# Building a minibinder around a tryptophan of RNA pyrophosphohydrolase

A tryptophan sits near the C-terminal end of RNA pyrophosphohydrolase from Pseudomonas putida, offering a broad aromatic face to the 79-residue minibinder followed here. The structures are predictions, and every effect on binding comes from a calculation rather than an experiment.

Target sequence: MIDPDGFRPNVGIILTNDAGQVLWARRINQDAWQFPQGGINPDETPEDALYRELNEEVGLERDDVEILACTRGWLRYRLPQRLVRTHSQPLCIGQKQKWFLLRLVSNEQRVRMDLTGKPEFDGWRWVSYWYPLGQVVTFKREVYRRALKELAPRLLTRD

Starting binder: MKKKYSKETIRKVYRMLQRFKRAPDVDKDIIQFFMKLIEKNYGGNIKKVITFALDYFEDNSDDSEIVKPAIKILKSLLQ

Here is the predicted structure of the unmutated complex.
Amino acid sequence: MIDPDGFRPNVGIILTNDAGQVLWARRINQDAWQFPQGGINPDETPEDALYRELNEEVGLERDDVEILACTRGWLRYRLPQRLVRTHSQPLCIGQKQKWFLLRLVSNEQRVRMDLTGKPEFDGWRWVSYWYPLGQVVTFKREVYRRALKELAPRLLTRD
Amino acid sequence: MKKKYSKETIRKVYRMLQRFKRAPDVDKDIIQFFMKLIEKNYGGNIKKVITFALDYFEDNSDDSEIVKPAIKILKSLLQ
């Protein structure tokens, strides 16, 4: 799971609507908003993990979305020291992420965050594409900046 | 018909972004990214680039005296 450098592999989901807005989700029982994200299991490709996380956290199936783009390499962030479990083996010091840009091709009423037994989110809304960059927790901001920059051109070439 | 912008208007947007790249409350990497998009899309889909730039300034800037004129200009170009 955790790589030799101490990073846990992960996927991030940027789901867009026809207006070019992105799905922004509120963590359950917290006033903390983020893009959906989740770990990649040992036998999963990043795309396998994408569809599993999409279903588990957002309630959508493969046919509800179109993959527009994926970031080419890993984007890494380090955890704040207070969140690092220094006695764990192997030591996890952060996450490395591949980010997917998706277009919702089904009705937005199909977005459901309460379909699993352990929901990660309790609310969501459409926001402008760059809004998350100013709102996300500081230690994720550079990864969000790089992902949003890398993926944005794909929205400019698609109607 | 899609709105087309004159070369003079596109050049003014580019120069405005170049000036605001030095503002203390903006991310100059993001501004430089918008400038690169204009260079690659010269005469193309500039309206979408203006929309991206406007969204960035409205959502990620503190309404500084430097940024406010940029927002006003960008909004007028989308009308």

That tryptophan is the target's Trp130. Beside it runs a target helix carrying Arg145, Lys149, Ala152 and Leu156. In the starting model, the binder's second helix brings Ile30, Phe33 and Phe34 against Trp130, while its third helix adds Tyr56 there and sets Phe52 against Leu156. Below, residues numbered under 80 belong to the binder and those over 100 to the target. Each variant is made from the running best and compared with it.

## The third helix and the charged rim

The first variant combines Phe52 to Leu with Tyr56 to Trp, both in the binder's third helix, and computed binding is essentially unchanged. Leu52 keeps the target's Tyr129 and Leu156, loses Ala152 and Leu155, and gains a backbone hydrogen bond to Trp130. Trp56 rests on Trp130 as the tyrosine did. Gains and losses may cancel, and the starting design stays in place.

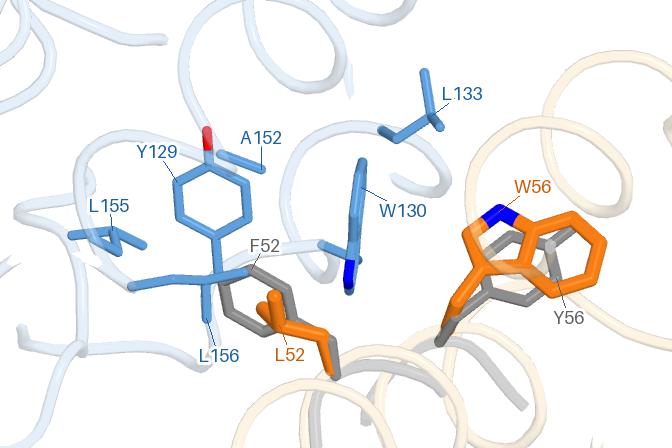
Phe52 to Leu and Tyr56 to Trp near Tyr129, Trp130 and Leu156, with old side chains in gray, new ones in orange and target residues in blue. Here and below, any dashes link polar atoms that lie close in one sampled model; a bond that most other predictions lack is treated as absent in the text.

Asp29 to Glu in the second helix, together with Asn60 to Met in the loop after the third, is computed to be favorable. Asp29 only grazed the target's Lys149, whereas the longer glutamate forms salt bridges with both Arg145 and Lys149, despite approaching the negative Glu142. Met60 gives up the asparagine's hydrogen bonds to the backbone of Trp130 and Gly134, but binder Asp59 picks one up at Tyr131. The salt bridges are the likelier source of the gain, though neither mutation is tested alone. Both carry forward.

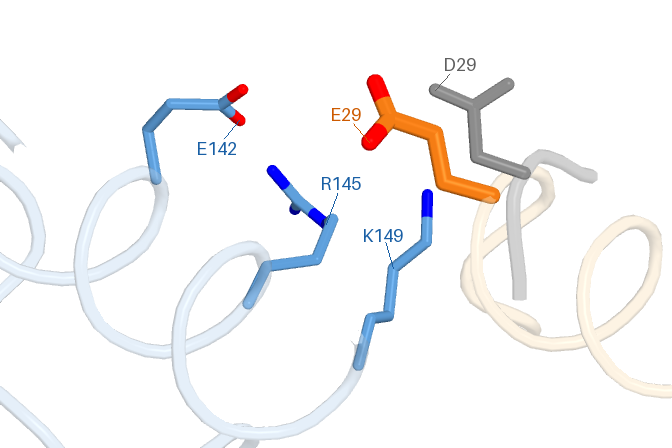
Asp29 to Glu beside the target's Glu142, Arg145 and Lys149.

Back on the third helix, Lys48 to Ile with Phe52 to Met is disfavored by the calculation. Ile48 touches the target's Leu156 as the lysine did, but has no polar tip. Met52 holds Ala152 and Leu156 while letting go of Tyr129 and Leu155. Thinner packing could explain the loss, although either mutation may contribute, and both are dropped.

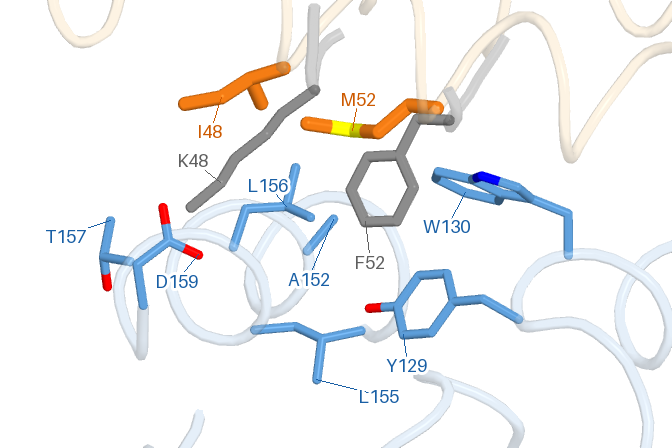
Lys48 to Ile and Phe52 to Met near the target's Tyr129, Ala152, Leu155 and Leu156.

## Around Trp130 and Leu156

With Ile30 to Arg in the second helix and Val49 to Phe in the third, computed binding goes down sharply. The binder can no longer be placed reliably, so any explanation rests on the earlier model. There, Ile30 nestles among the target's Trp130, Leu133 and Lys149, where an arginine would bring positive charge to a greasy spot beside a lysine. Val49 only brushes Leu156, and a ring may not fit in its place.

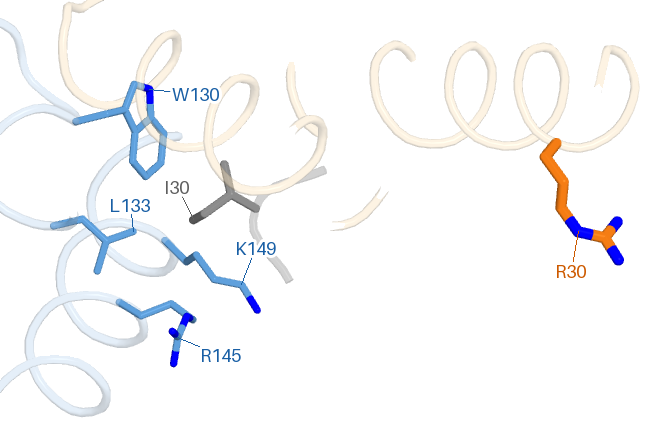
Ile30 to Arg near the target's Trp130, Leu133 and Lys149, with the variant superimposed on the earlier pose.

The next variant carries Lys48 to Arg, Thr51 to Lys and Tyr56 to Phe, all on the third helix, and the calculation favors it. Arg48 keeps the contact with the target's Leu156 and adds hydrogen bonds to the backbone of Leu155 and Arg158, a job that suits its wide guanidinium group. Position 51 has no lasting contact before or after, and Phe56 still lies against Trp130. The arginine is a plausible contributor, but the three mutations enter the running best as a set.

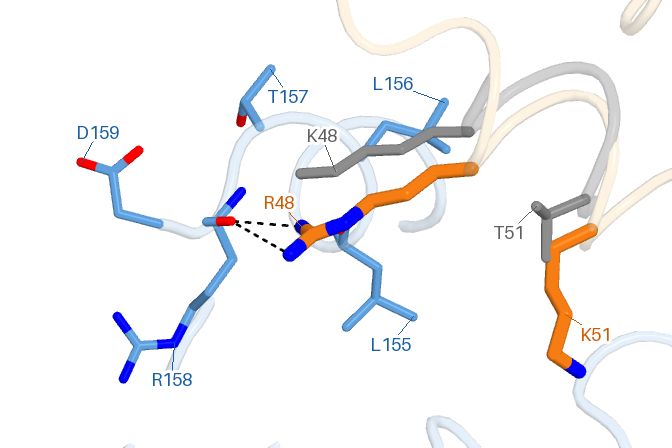
Lys48 to Arg and Thr51 to Lys alongside the target segment from Leu155 to Asp159.

Asp55 to Asn plus Phe56 to Val is computed to be strongly unfavorable, and the complex has no dependable arrangement. In the running best, Asp55 sits against the target's Ser128 and Phe56 against Trp130. One mutation removes a charge and the other a whole ring. Valine probably cannot cover the tryptophan, though this pair does not separate the two effects.

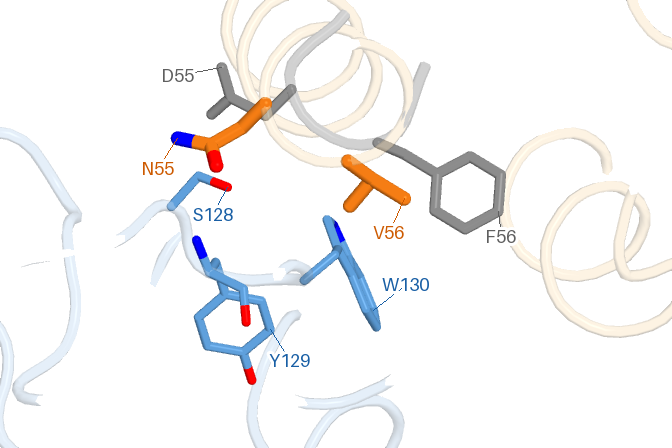
Asp55 to Asn and Phe56 to Val near the target's Ser128, Tyr129 and Trp130, overlaid on the earlier pose.

When Ile30 to Met is made alone, computed binding goes up. Methionine keeps the target's Trp130 and Lys149 but loses Leu133, and the surrounding interface shifts. Binder Met60 now reaches Leu133 and Gly134, and Phe52 gains a backbone hydrogen bond to Trp130. Meanwhile Phe33 slips off Ala152 and Pro153, and Asp55 loosens from Ser128. A flexible, unbranched hydrophobe may let the helices settle more comfortably around the tryptophan. Met30 is kept.

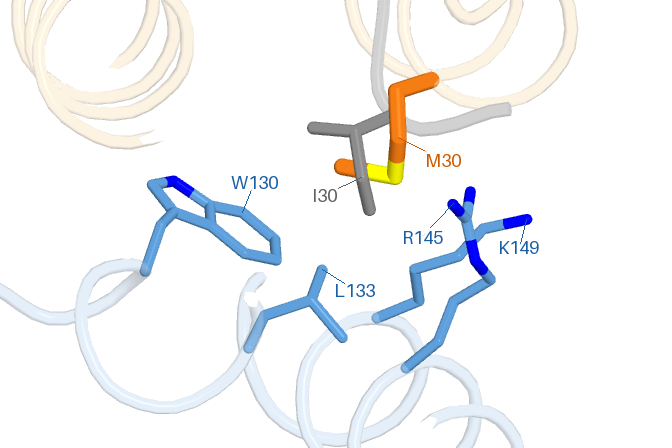
Ile30 to Met among the target's Trp130, Leu133, Arg145 and Lys149.

One helical turn along, Phe33 to Leu is computed to be unfavorable. Leucine retains the target's Trp130 and Lys149 and even adds Pro153, which binder Leu37 also reaches. Elsewhere, Val49 loses Leu156 and Met60 loses Gly134. The contacts give no clear explanation, though a flat ring may simply fill this space better. Phe33 stays.

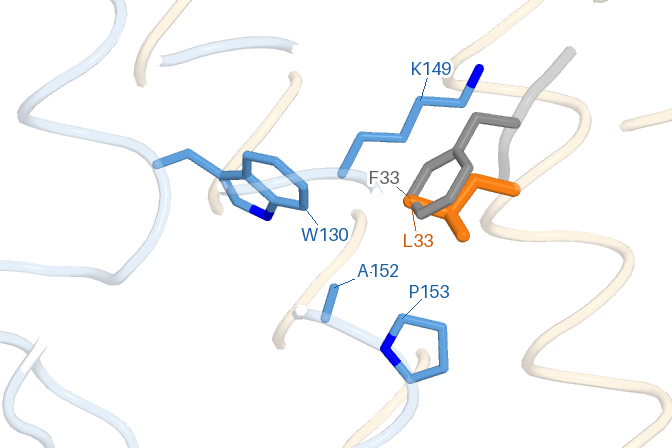
Phe33 to Leu beside the target's Trp130, Lys149, Ala152 and Pro153.

Phe56 to Ile, another single mutation, sends computed binding far down and leaves the binder's position uncertain. Isoleucine is thoroughly hydrophobic, so greasiness alone seems insufficient against the target's Trp130. Tyrosine, tryptophan and phenylalanine have all been accommodated here, while isoleucine and valine appear in variants that collapse. The inference is that this position needs an aromatic ring.

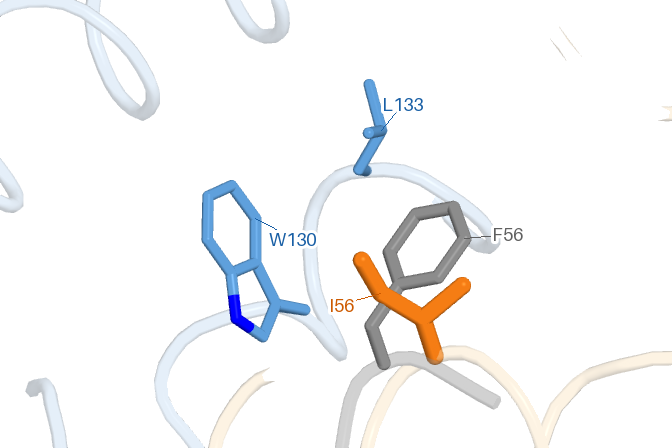
Phe56 to Ile near the target's Trp130 and Leu133, shown on the earlier design's pose.

## Along both binder helices

A variant with Glu29 to Arg, Phe33 to Trp and Asp59 to Glu is heavily disfavored by the calculation. Arg29 pairs with the target's Glu142, but gives up the salt bridges to Arg145 and Lys149 and puts its positive charge near Arg145. Trp33 adds Ala152 and Pro153 to the old ring's contacts. Glu59, at the end of the third helix, keeps Ser128 and Tyr131 and adds Trp130. The extra packing does not rescue the variant, which suggests that the charge reversal is costly, although the blame cannot be isolated.

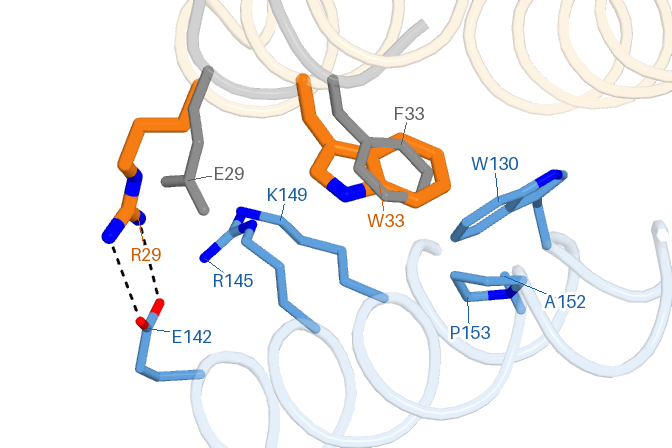
Glu29 to Arg and Phe33 to Trp near the target's Trp130, Glu142, Arg145 and Lys149.

Leu37 to Trp with Phe52 to Val also brings a steep fall in computed binding, and no trustworthy complex emerges. The original residues meet the target's Leu156 from different helices, with Phe52 also covering Ala152 and Leu155. Tryptophan may crowd one side of that leucine while valine leaves a gap on the other.

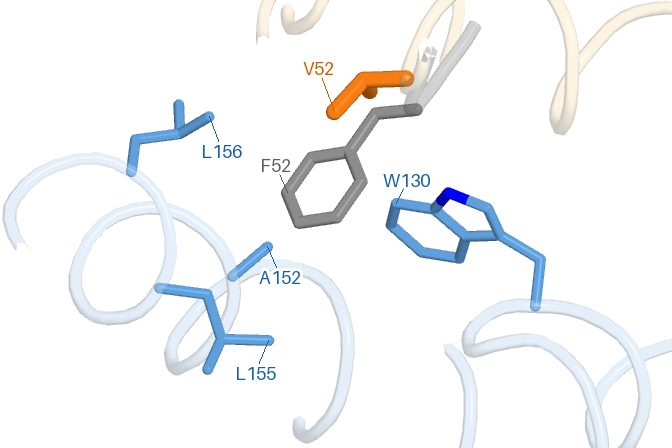
Phe52 to Val near the target's Ala152, Leu155 and Leu156, with the variant placed on the earlier pose.

Asp55 to Glu makes no real difference to computed binding. The aspartate only skims the target's Ser128 and Trp130, and the glutamate does likewise while also grazing Tyr129. The added length apparently finds no firm partner at this edge, so Asp55 remains.

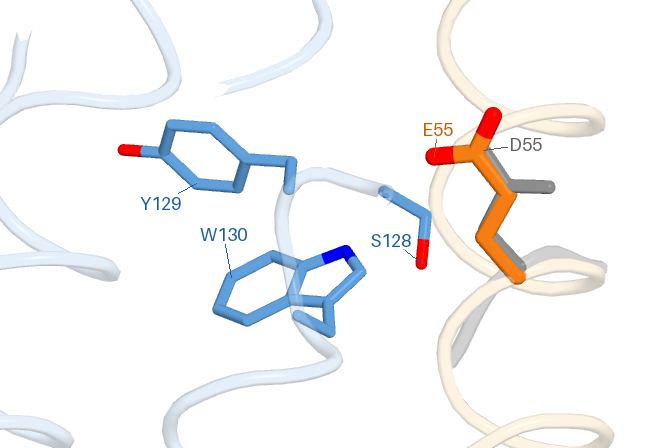
Asp55 to Glu beside the target's Ser128, Tyr129 and Trp130.

Together, Met30 to Asn, Leu37 to Phe and Asn45 to Thr are computed to be very unfavorable, and the model cannot settle on a binding mode. Asn30 would put a short polar group where methionine lay against the target's Trp130 and Lys149. Phe37 adds bulk beside Leu156. In the loop between the helices, Thr45 replaces an asparagine that hydrogen bonds to the Leu156 backbone. Any of these could contribute.

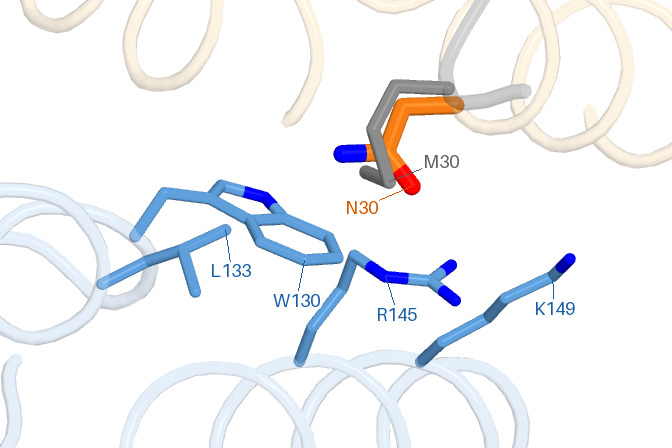
Met30 to Asn with the target's Trp130, Leu133, Arg145 and Lys149.

Arg48 to Asn, Phe56 to Arg and Met60 to Phe jointly drive computed binding far down, again without a credible placement. Asparagine is probably too short to reproduce the arginine's bonds to the target backbone at Leu155 and Arg158. Phe60 puts a rigid ring where methionine met Leu133 and Gly134. Arg56 removes the aromatic partner of Trp130, in keeping with the earlier losses at that position.

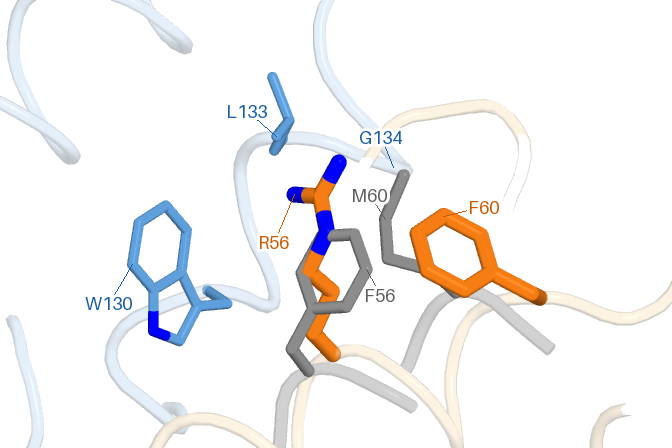
Phe56 to Arg and Met60 to Phe near the target's Trp130, Leu133 and Gly134, superimposed on the earlier pose.

## The far end of the target helix

Phe52 to Tyr adds just a hydroxyl, and the calculation disfavors it. Tyrosine preserves the contacts with the target's Ala152, Leu155 and Leu156 and the backbone bond to Trp130, and it gains a hydrogen bond to the Ala152 backbone. The contacts alone do not account for the loss. Perhaps burying a polar group in this hydrophobic patch costs more than the new bond repays.

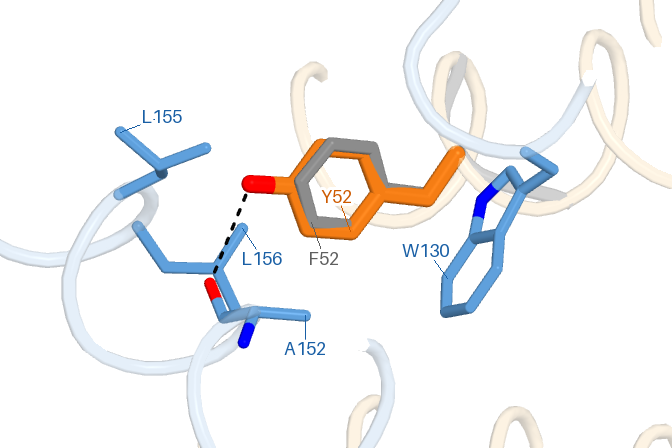
Phe52 to Tyr among the target's Trp130, Ala152, Leu155 and Leu156.

With Asn41 to Tyr in the second helix and Asn45 to Tyr in the following loop, computed binding goes up. Asn41 had no consistent partner, whereas Tyr41 lies against the target's Leu156 and Thr157. Tyr45 trades the asparagine's hydrogen bond to the Leu156 backbone for contact with Thr157, and binder Arg48 moves its bond from Leu155 to Leu156. Met30 regains Leu133 and Phe33 regains Ala152, while Met60 loses Leu133 and Gly134. The rings probably help by extending the covered surface, and both are kept.

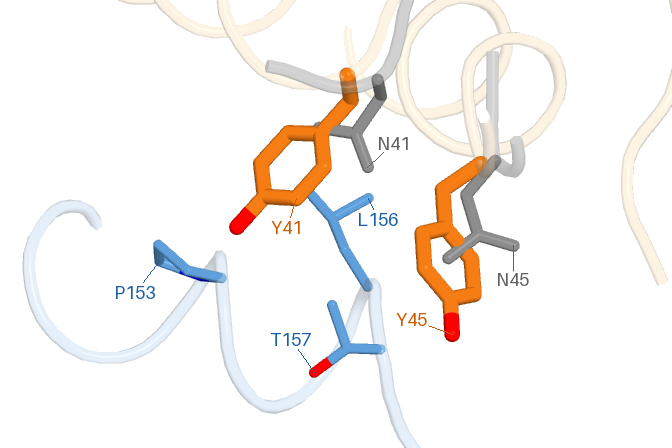
Asn41 to Tyr and Asn45 to Tyr near the target's Pro153, Leu156 and Thr157.

## What this target wants

That last variant is the best design overall. Its predicted binding is far better than the starting design's, and its interface is modelled with confidence. It differs from the start by Glu29, Met30, Tyr41, Tyr45, Arg48, Lys51, Phe56 and Met60.

Final binder: MKKKYSKETIRKVYRMLQRFKRAPDVDKEMIQFFMKLIEKYYGGYIKRVIKFALDFFEDMSDDSEIVKPAIKILKSLLQ

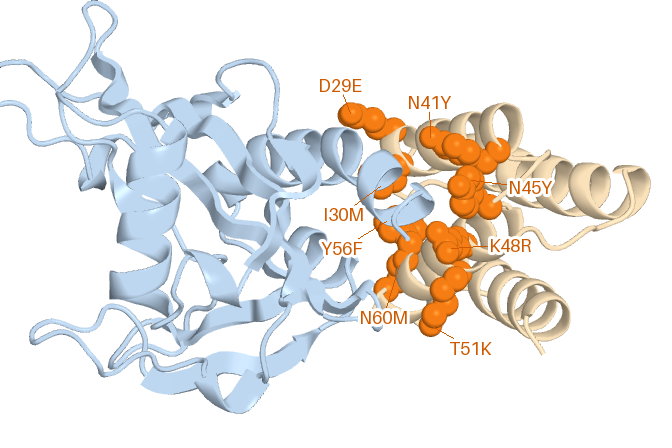
The whole final complex, with the target in pale blue, the binder in pale orange and side chains that differ from the start as orange spheres.

The predictions favor a hydrophobic collar around the target's Trp130, built from the binder's Met30, Phe33, Phe34 and Phe56. Single mutations give the clearest evidence: methionine outdoes isoleucine at 30, and phenylalanine outdoes leucine at 33 and, by a wide margin, isoleucine at 56.

Around the target's Leu156, the favored design uses Leu37, Val49 and Phe52, with tyrosines at 41 and 45 reaching Thr157 and an arginine at 48 bonding to the target backbone. On the rim, acidic residues at binder positions 27 and 29 meet Arg145, and Glu29 also reaches Lys149. Asp59 hydrogen bonds to Ser128 and Tyr131, while position 55 accepts either acid.

The calculations argue against losing the ring at 56 or adding a hydroxyl at 52. More tentatively, since these mutations came only in combinations, they also argue against a polar or charged residue at 30, a positive charge at 29, a bulky ring at 37 or 49, and a short side chain at 48 or 52.